The target is an HNH nuclease domain-containing protein from Burkholderiales.

Target sequence: MPIVQHLIDAAKGKHPISAARSGHWPAVREQHLKLQPVCAVCGGKTKLQVHHIRPFHLHPDLELDPNNLITLCESGEGGVSCHLHFGHLGNFRSFNVDVVADSVEWRNKIQHRPQP

Starting minibinder sequence: QRDSLAQKYRDKRRYLLFARIIGRELLRRFPGNPAIQALAREVEGSLGAALDFMERAGIPELPIDMPALYDAGMEAVR

Predicted starting complex, target first:
Amino acid sequence: MPIVQHLIDAAKGKHPISAARSGHWPAVREQHLKLQPVCAVCGGKTKLQVHHIRPFHLHPDLELDPNNLITLCESGEGGVSCHLHFGHLGNFRSFNVDVVADSVEWRNKIQHRPQP
Amino acid sequence: QRDSLAQKYRDKRRYLLFARIIGRELLRRFPGNPAIQALAREVEGSLGAALDFMERAGIPELPIDMPALYDAGMEAVR
């Protein structure tokens, strides 16, 4: 839910209720990290998160779907979180429907930087 | 066709400025509300993070009609 709507709801005295997550998620997460053990954007190997491409609150049927998962780090080069910036466009309440394409495009720029 | 990462971040910046206007007004109206306090801090942090990434990534900021954005924010919390 967008942060503006959360602000308005808080002013009206409402509070959000989180949906329950599956108990199977830890195993699915572990399996994904075995298949994709590096950040899709920067290739980093530390502080990895398994990001849902389509968010749970809009697509609960995709929570455990391995095709709905991408590995992104919490601290990229220079301290920038690829998870935050590519998965969520700078705000963890939002999502990037194009995260796979954007990650590939940015990774290609990193790998193909001009050589001296 | 998908929007470029640059366009997505420019749109996000505009949205977070809108959220800042709303958050600051709601803090003025409800200064002791802990949920509003936390959300307003999150807006400021998110805007800072987005702007920092845009600078590092070389994404130019576009001008925003701030009076129009302010009026839209006030209408949203009327």

Every complex described here is a computed model, and every binding outcome is a prediction from those models rather than a measurement.

## Mutant 1: F53Y

Is the F53Y mutant a stronger binder than the starting design, our first template?

Prediction: No, weaker. Phe53, on the binder's second helix, rests against the target's Val80, His85 and Phe86. With tyrosine there, the binder cannot be placed reliably. The added hydroxyl may be unwelcome in this largely nonpolar patch.

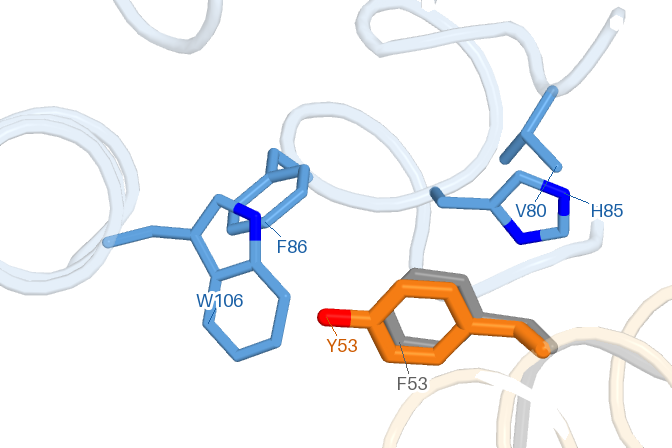
F53Y laid onto the template's pose, with the old side chain in gray, the new one in orange, and target residues Val80, His85, Phe86 and Trp106 in blue. Throughout, dashed lines are the polar contacts of just the one model drawn; the discussion ignores those that don't recur across predictions.

## Mutant 2: R56Y

After R56Y, how well does this binder bind?

Prediction: Probably better than before. Arg56, on the second helix, contacts target Val80 and hydrogen-bonds to the Gly78 backbone. Tyrosine gives up that bond but keeps Val80 and reaches target Ile110 and Arg113, suggesting that a ring suits this surface. This mutant becomes the template.

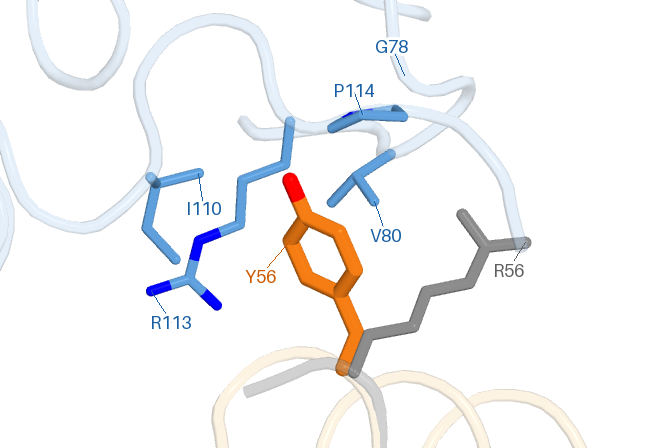
R56Y with target residues Gly78, Val80, Ile110 and Arg113.

## Mutant 3: Y15F

Is Y15F worth making?

Prediction: Probably not; binding is expected to fall. Tyr15, on the binder's first helix, lies against target Ile3 and Val4 and hydrogen-bonds to their backbone. Phenylalanine lacks the hydroxyl for those bonds and holds no lasting contact. The binder's Ile22 and Leu39 also lose touch with Val4 and Ile3, respectively.

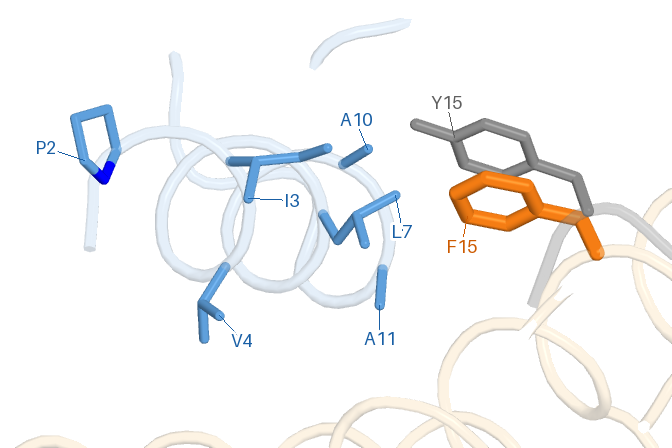
Y15F with target residues Pro2, Ile3, Val4 and Leu7.

## Mutant 4: K8M

Does K8M give a stronger binder than the template?

Prediction: No, far weaker. Lys8, on the first helix, forms salt bridges with target Asp98 and Asp102, hydrogen-bonds to Asn96 and leans on Leu89. Methionine has a similar reach but no charge, which probably explains why no dependable complex emerges.

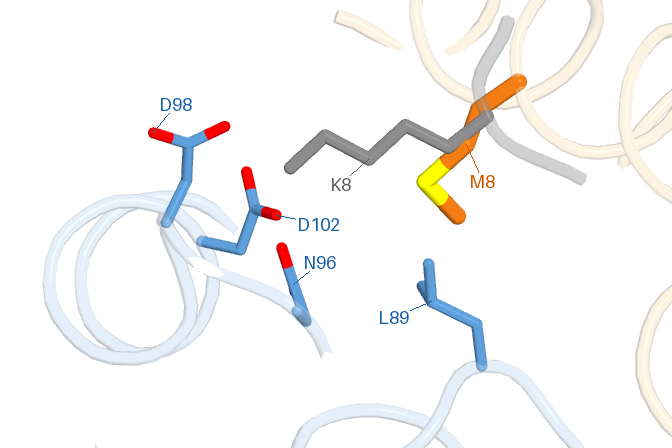
K8M laid onto the template's pose, with target residues Leu89, Asn96, Asp98 and Asp102.

## Mutant 5: R2F

How well does the binder hold on after R2F?

Prediction: Probably less well than before. Arg2, in the binder's opening loop, pairs with target Asp102 and Glu105 and lies along Asp98 and Ala101. Phenylalanine manages only a hydrogen bond from its backbone to Glu105. An uncharged ring seems a poor partner for this acidic patch.

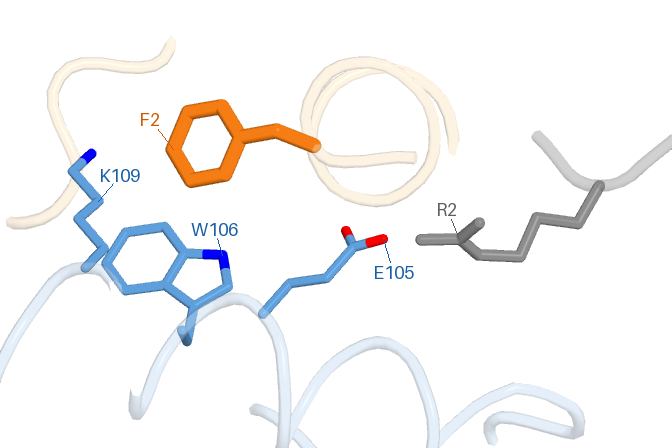
R2F with the template laid onto the mutant's pose, beside target residues Glu105, Trp106 and Lys109.

## Mutant 6: F53H

Would F53H be worth a try?

Prediction: Probably not; a large drop in binding is expected. Histidine puts a smaller, more polar ring where the binder's Phe53 meets target Val80, His85 and Phe86, and the modelled arrangement becomes uncertain. Together with F53Y, this suggests that the patch prefers a fully nonpolar ring.

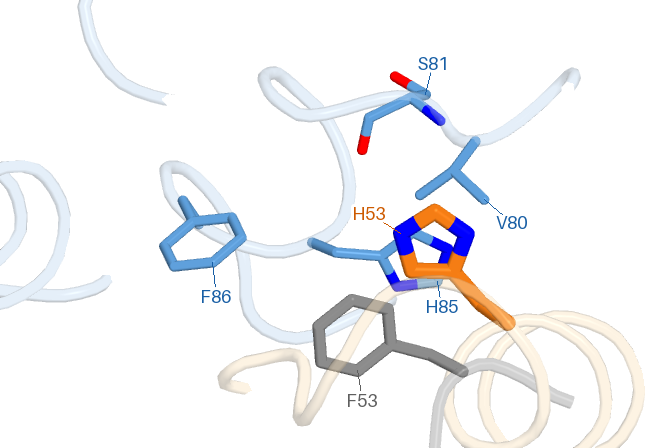
F53H laid onto the template's pose, with target residues Val80, Ser81, His85 and Phe86.

## Mutant 7: E42Q

Is the E42Q mutant a stronger binder than the template?

Prediction: No, much weaker. Glu42, on the second helix, touches target Ile3 and forms a salt bridge with Arg93. Glutamine is nearly the same shape but neutral, and the mutant finds no trustworthy position on the target. Charge is probably what matters here.

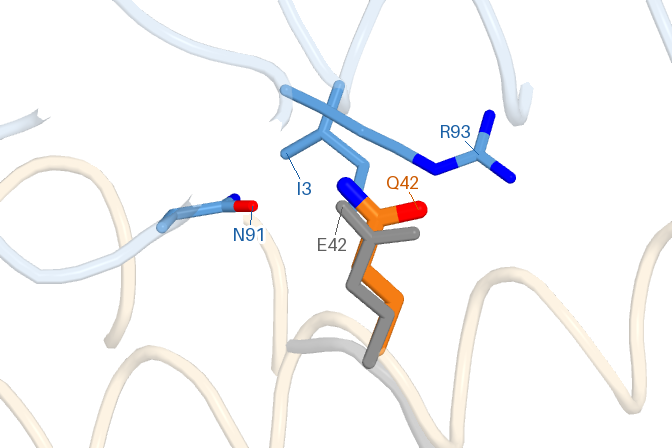
E42Q with target residues Ile3, Asn91 and Arg93.

## Mutant 8: R2K

After R2K, how well does this binder bind?

Prediction: Probably less well than before. Lysine keeps the positive charge of the binder's Arg2, yet loses the salt bridges to target Asp102 and Glu105 and only grazes Asp98. Arginine's longer reach and broad, forked tip may be needed to span these acids.

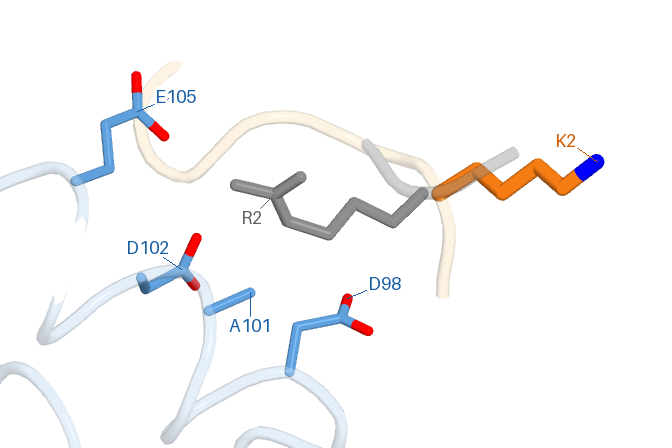
R2K with target residues Asp98, Ala101, Asp102 and Glu105.

## Mutant 9: A49N

Is A49N a worthwhile replacement?

Prediction: Probably, yes. A gain in binding is expected. Ala49, on the second helix, only brushes target His85 and Gly90. Asparagine settles against Leu84 and Gly90 and hydrogen-bonds to the Gly90 backbone, apparently outweighing some packing lost elsewhere. A49N joins R56Y in the template.

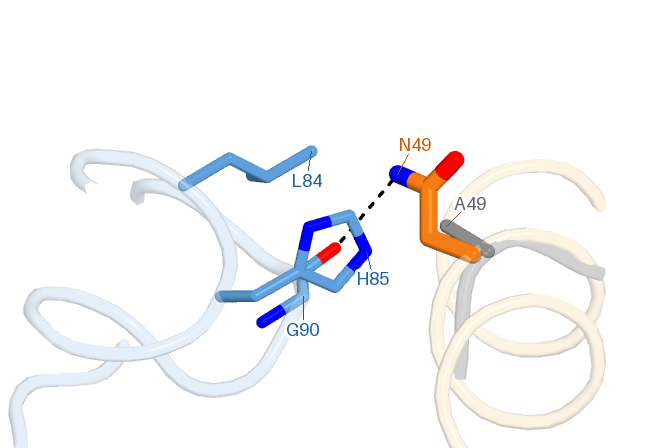
A49N with target residues Leu84, His85 and Gly90.

## Mutant 10: A50V

Does the A50V mutant bind more strongly than the template?

Prediction: Yes, more strongly. Ala50, next along the same helix, has no stable contact with the target, while valine just reaches target Leu89 and Gly90. It may fill a small gap, though such light contact hardly explains the gain. A50V is carried forward.

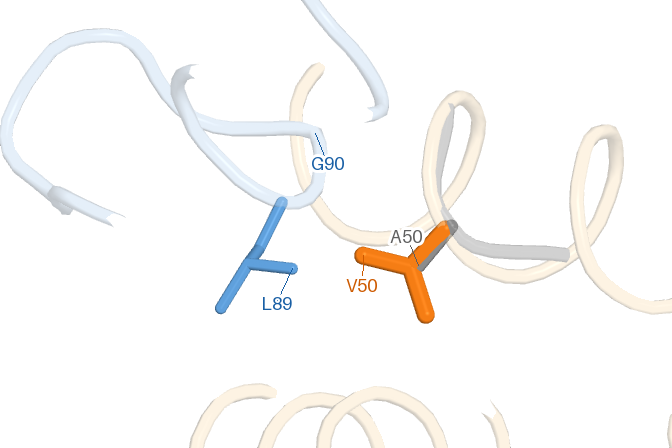
A50V with target residues Leu89 and Gly90.

## Mutant 11: S46N

How well does the binder bind with S46N?

Prediction: Probably far less well than before. Ser46, on the second helix, touches and hydrogen-bonds to target Asn91, and asparagine does the same. The binder's Glu42 loses its own hydrogen bond to Asn91. Crowding is possible, but the contacts don't account for so large a fall.

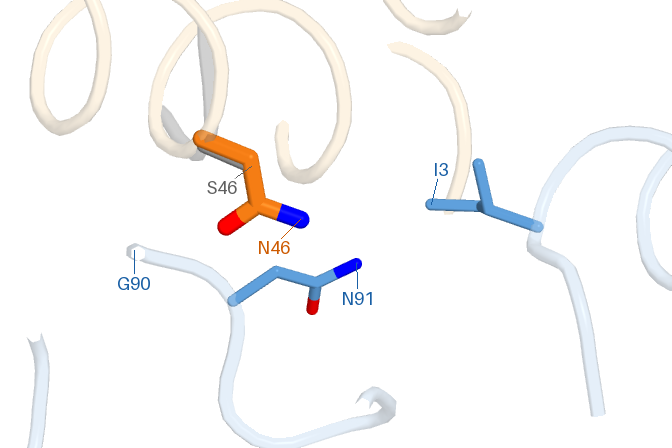
S46N with target residues Ile3, Gly90 and Asn91.

## Mutant 12: A35R

What about A35R: is it worth it?

Prediction: Not for binding; no change is expected. Ala35, on the second helix, skims target Ala10. Arginine contacts Ala10 and Pro16 and hydrogen-bonds to His6 and the Lys14 backbone, while the binder's Phe53 loses target Val80. That loss, or the cost of ordering a flexible side chain, may cancel the benefit. The template stays as it is.

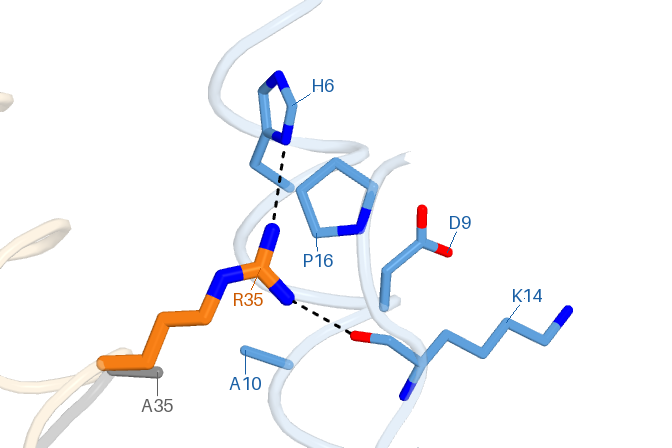
A35R with target residues His6, Ala10, Lys14 and Pro16.

## Mutant 13: K12Q and A35R

Do K12Q and A35R together make a stronger binder than the template?

Prediction: Yes, stronger. Lys12, on the first helix, hydrogen-bonds to target Ser94. Glutamine keeps that bond, nestles against Leu89 and adds bonds to the backbone of His88 and Leu89. The binder's Arg35 engages target His6 and Ala10, while its Glu42, Ser46 and Asn49 lose hydrogen bonds to the target.

Since A35R alone makes little difference, the gain probably depends on K12Q, by itself or in concert with the arginine. An amide both donates and accepts hydrogen bonds, which suits exposed backbone. Both replacements enter the template.

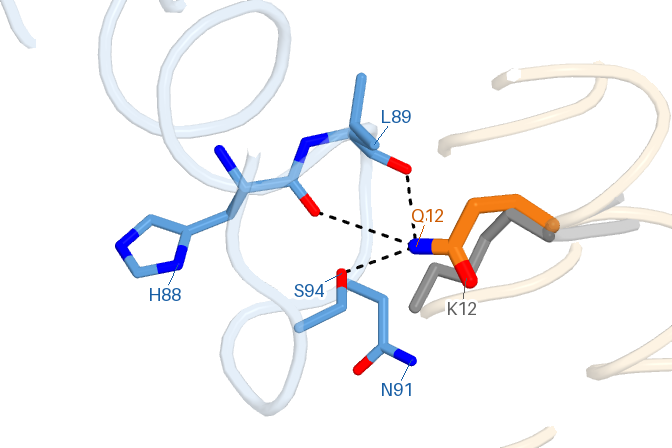
K12Q with target residues His88, Leu89, Asn91 and Ser94.

## Mutant 14: V50L

After V50L, how well does this binder bind?

Prediction: Probably much less well than before. The binder's Val50 now sits against target Gly90. Leucine, although larger, makes only glancing contact with Leu89 and Gly90, and the binder's Asn49 loses Gly90. The space may fit valine but be too shallow for leucine.

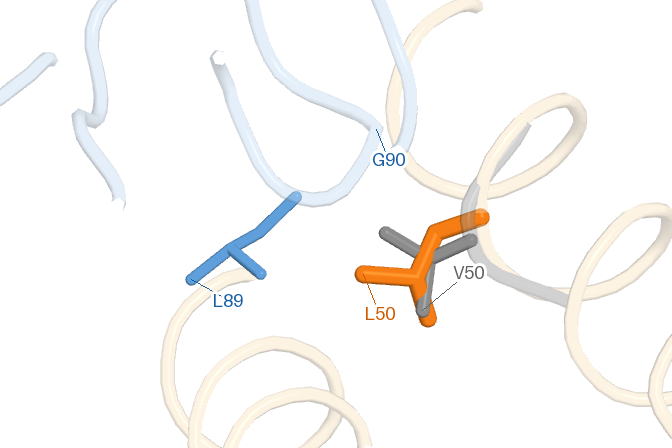
V50L with target residues Leu89 and Gly90.

## Mutant 15: N49H

Is N49H worth making?

Prediction: Not for binding, which is expected to stay about level. Histidine meets target Leu84 and Gly90 just as the binder's Asn49 does, so the ring appears to add nothing new. The template keeps asparagine.

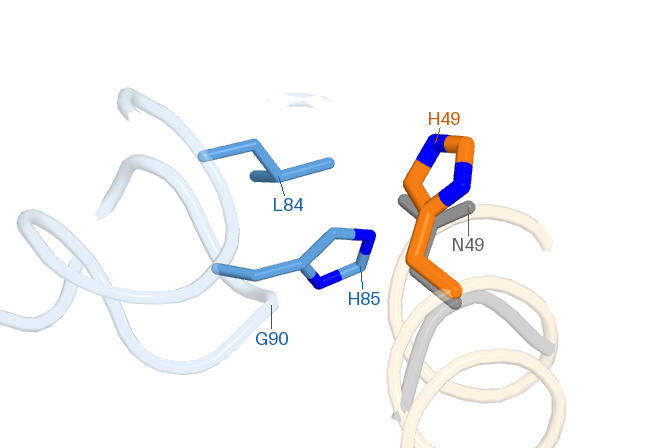
N49H with target residues Leu84, His85 and Gly90.

## Mutant 16: Y15V

Is the Y15V mutant a stronger binder than the template?

Prediction: No, about equivalent. Valine gives up the packing and backbone bonds that the binder's Tyr15 makes with target Ile3 and Val4, and touches target Met1 instead. Those bonds therefore seem dispensable here, although Y15F fares worse on an earlier template. The contacts leave that difference unexplained. Tyr15 stays.

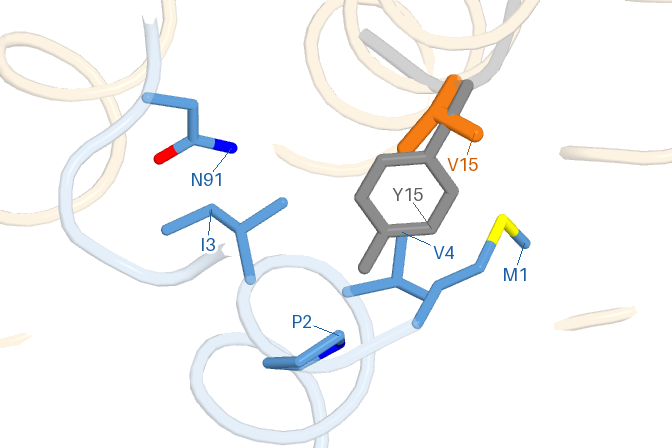
Y15V with target residues Met1, Pro2, Ile3 and Val4.

## Mutant 17: K8L and I36M

With both K8L and I36M, how well does the binder bind?

Prediction: Probably far less well than before. Leucine cannot supply the salt bridges from the binder's Lys8 to target Asp98 and Asp102, while methionine replaces Ile36, a second-helix residue lying against target Ala10 and Ala11. No convincing complex results. K8M makes the lost charge a suspect, but this mutant cannot separate the two replacements.

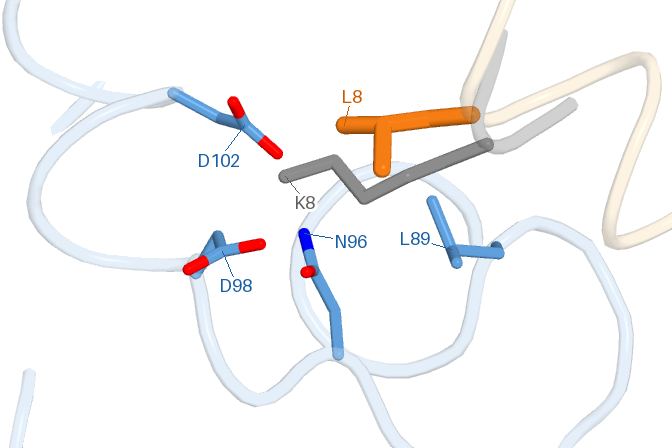
K8L laid onto the template's pose, with target residues Leu89, Asn96, Asp98 and Asp102.

## Mutant 18: N49A

Is it worth returning to alanine with N49A?

Prediction: Not for binding; little change is expected. Where the binder's Asn49 rests on target Leu84 and Gly90, alanine only brushes them and His85. The binder's Tyr56 meanwhile trades target Val80 for Glu77 and Gly78. Asparagine's earlier advantage may have depended on its bond to the Gly90 backbone, which this template already lacks. Asn49 is retained.

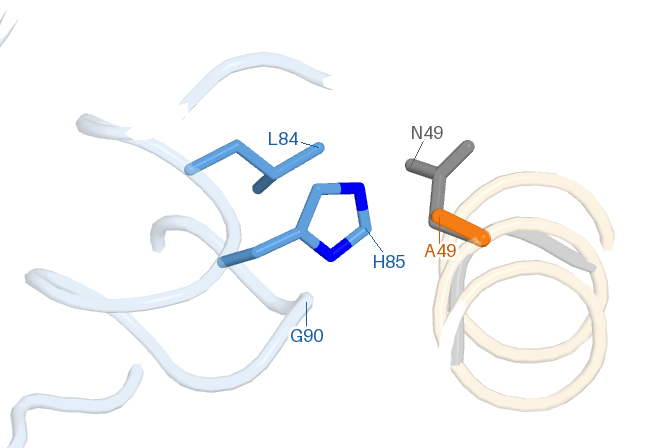
N49A with target residues Leu84, His85 and Gly90.

## Mutant 19: I36M

Does I36M alone give a stronger binder than the template?

Prediction: No, an equivalent one. Methionine covers target Ala10 and Ala11 as the binder's Ile36 does, so either nonpolar side chain seems to serve. This points to K8L as the cause of the double mutant's large predicted loss. The template is unchanged.

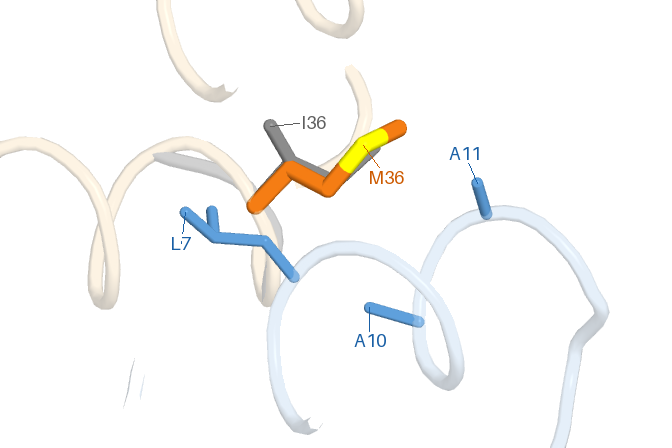
I36M with target residues Leu7, Ala10 and Ala11.

## What this target wants

The best design overall is mutant 13, which carries K12Q, A35R, A49N, A50V and R56Y. Its interface is modelled with confidence, and it is predicted to bind far better than the start.

Final sequence: QRDSLAQKYRDQRRYLLFARIIGRELLRRFPGNPRIQALAREVEGSLGNVLDFMEYAGIPELPIDMPALYDAGMEAVR

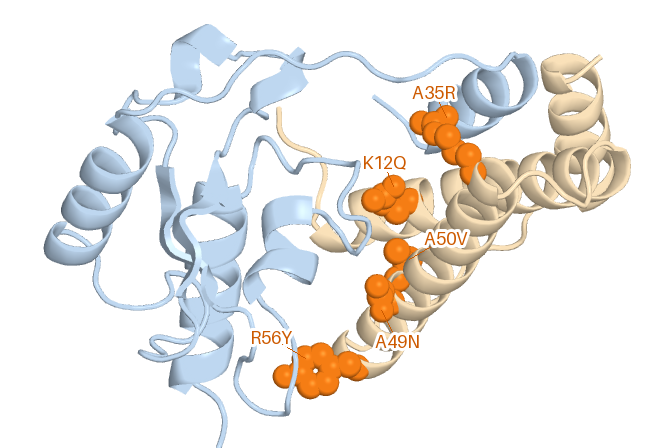
The whole final complex, with the target in pale blue, the binder in pale orange and side chains that differ from the start as orange spheres.

The predictions favor matched charges: binder Lys8 against target Asp98 and Asp102, binder Arg2 against Asp102 and Glu105, and binder Glu42 against Arg93. Neutral replacements at these positions are best avoided, and even lysine falls short at position 2.

Along the target's stretch from Leu84 to Ser94, they favor backbone hydrogen bonding and careful sizing, with glutamine at binder position 12, serine at 46 and valine at 50. The slightly larger asparagine at 46 or leucine at 50 brings a steep predicted loss. Near target Val80, the binder does best with tyrosine at 56 and phenylalanine at 53, where more polar rings should be avoided.

The binder's nonpolar Phe18, Ile22, Leu26, Ile36 and Leu39 cover the target's first helix in the model, though only position 36 is varied, and it accepts methionine. Positions 35 and 49 look tolerant in the later templates, and position 15 favors tyrosine over phenylalanine while tolerating valine in the final design. At such positions, extra contacts do not necessarily improve predicted binding.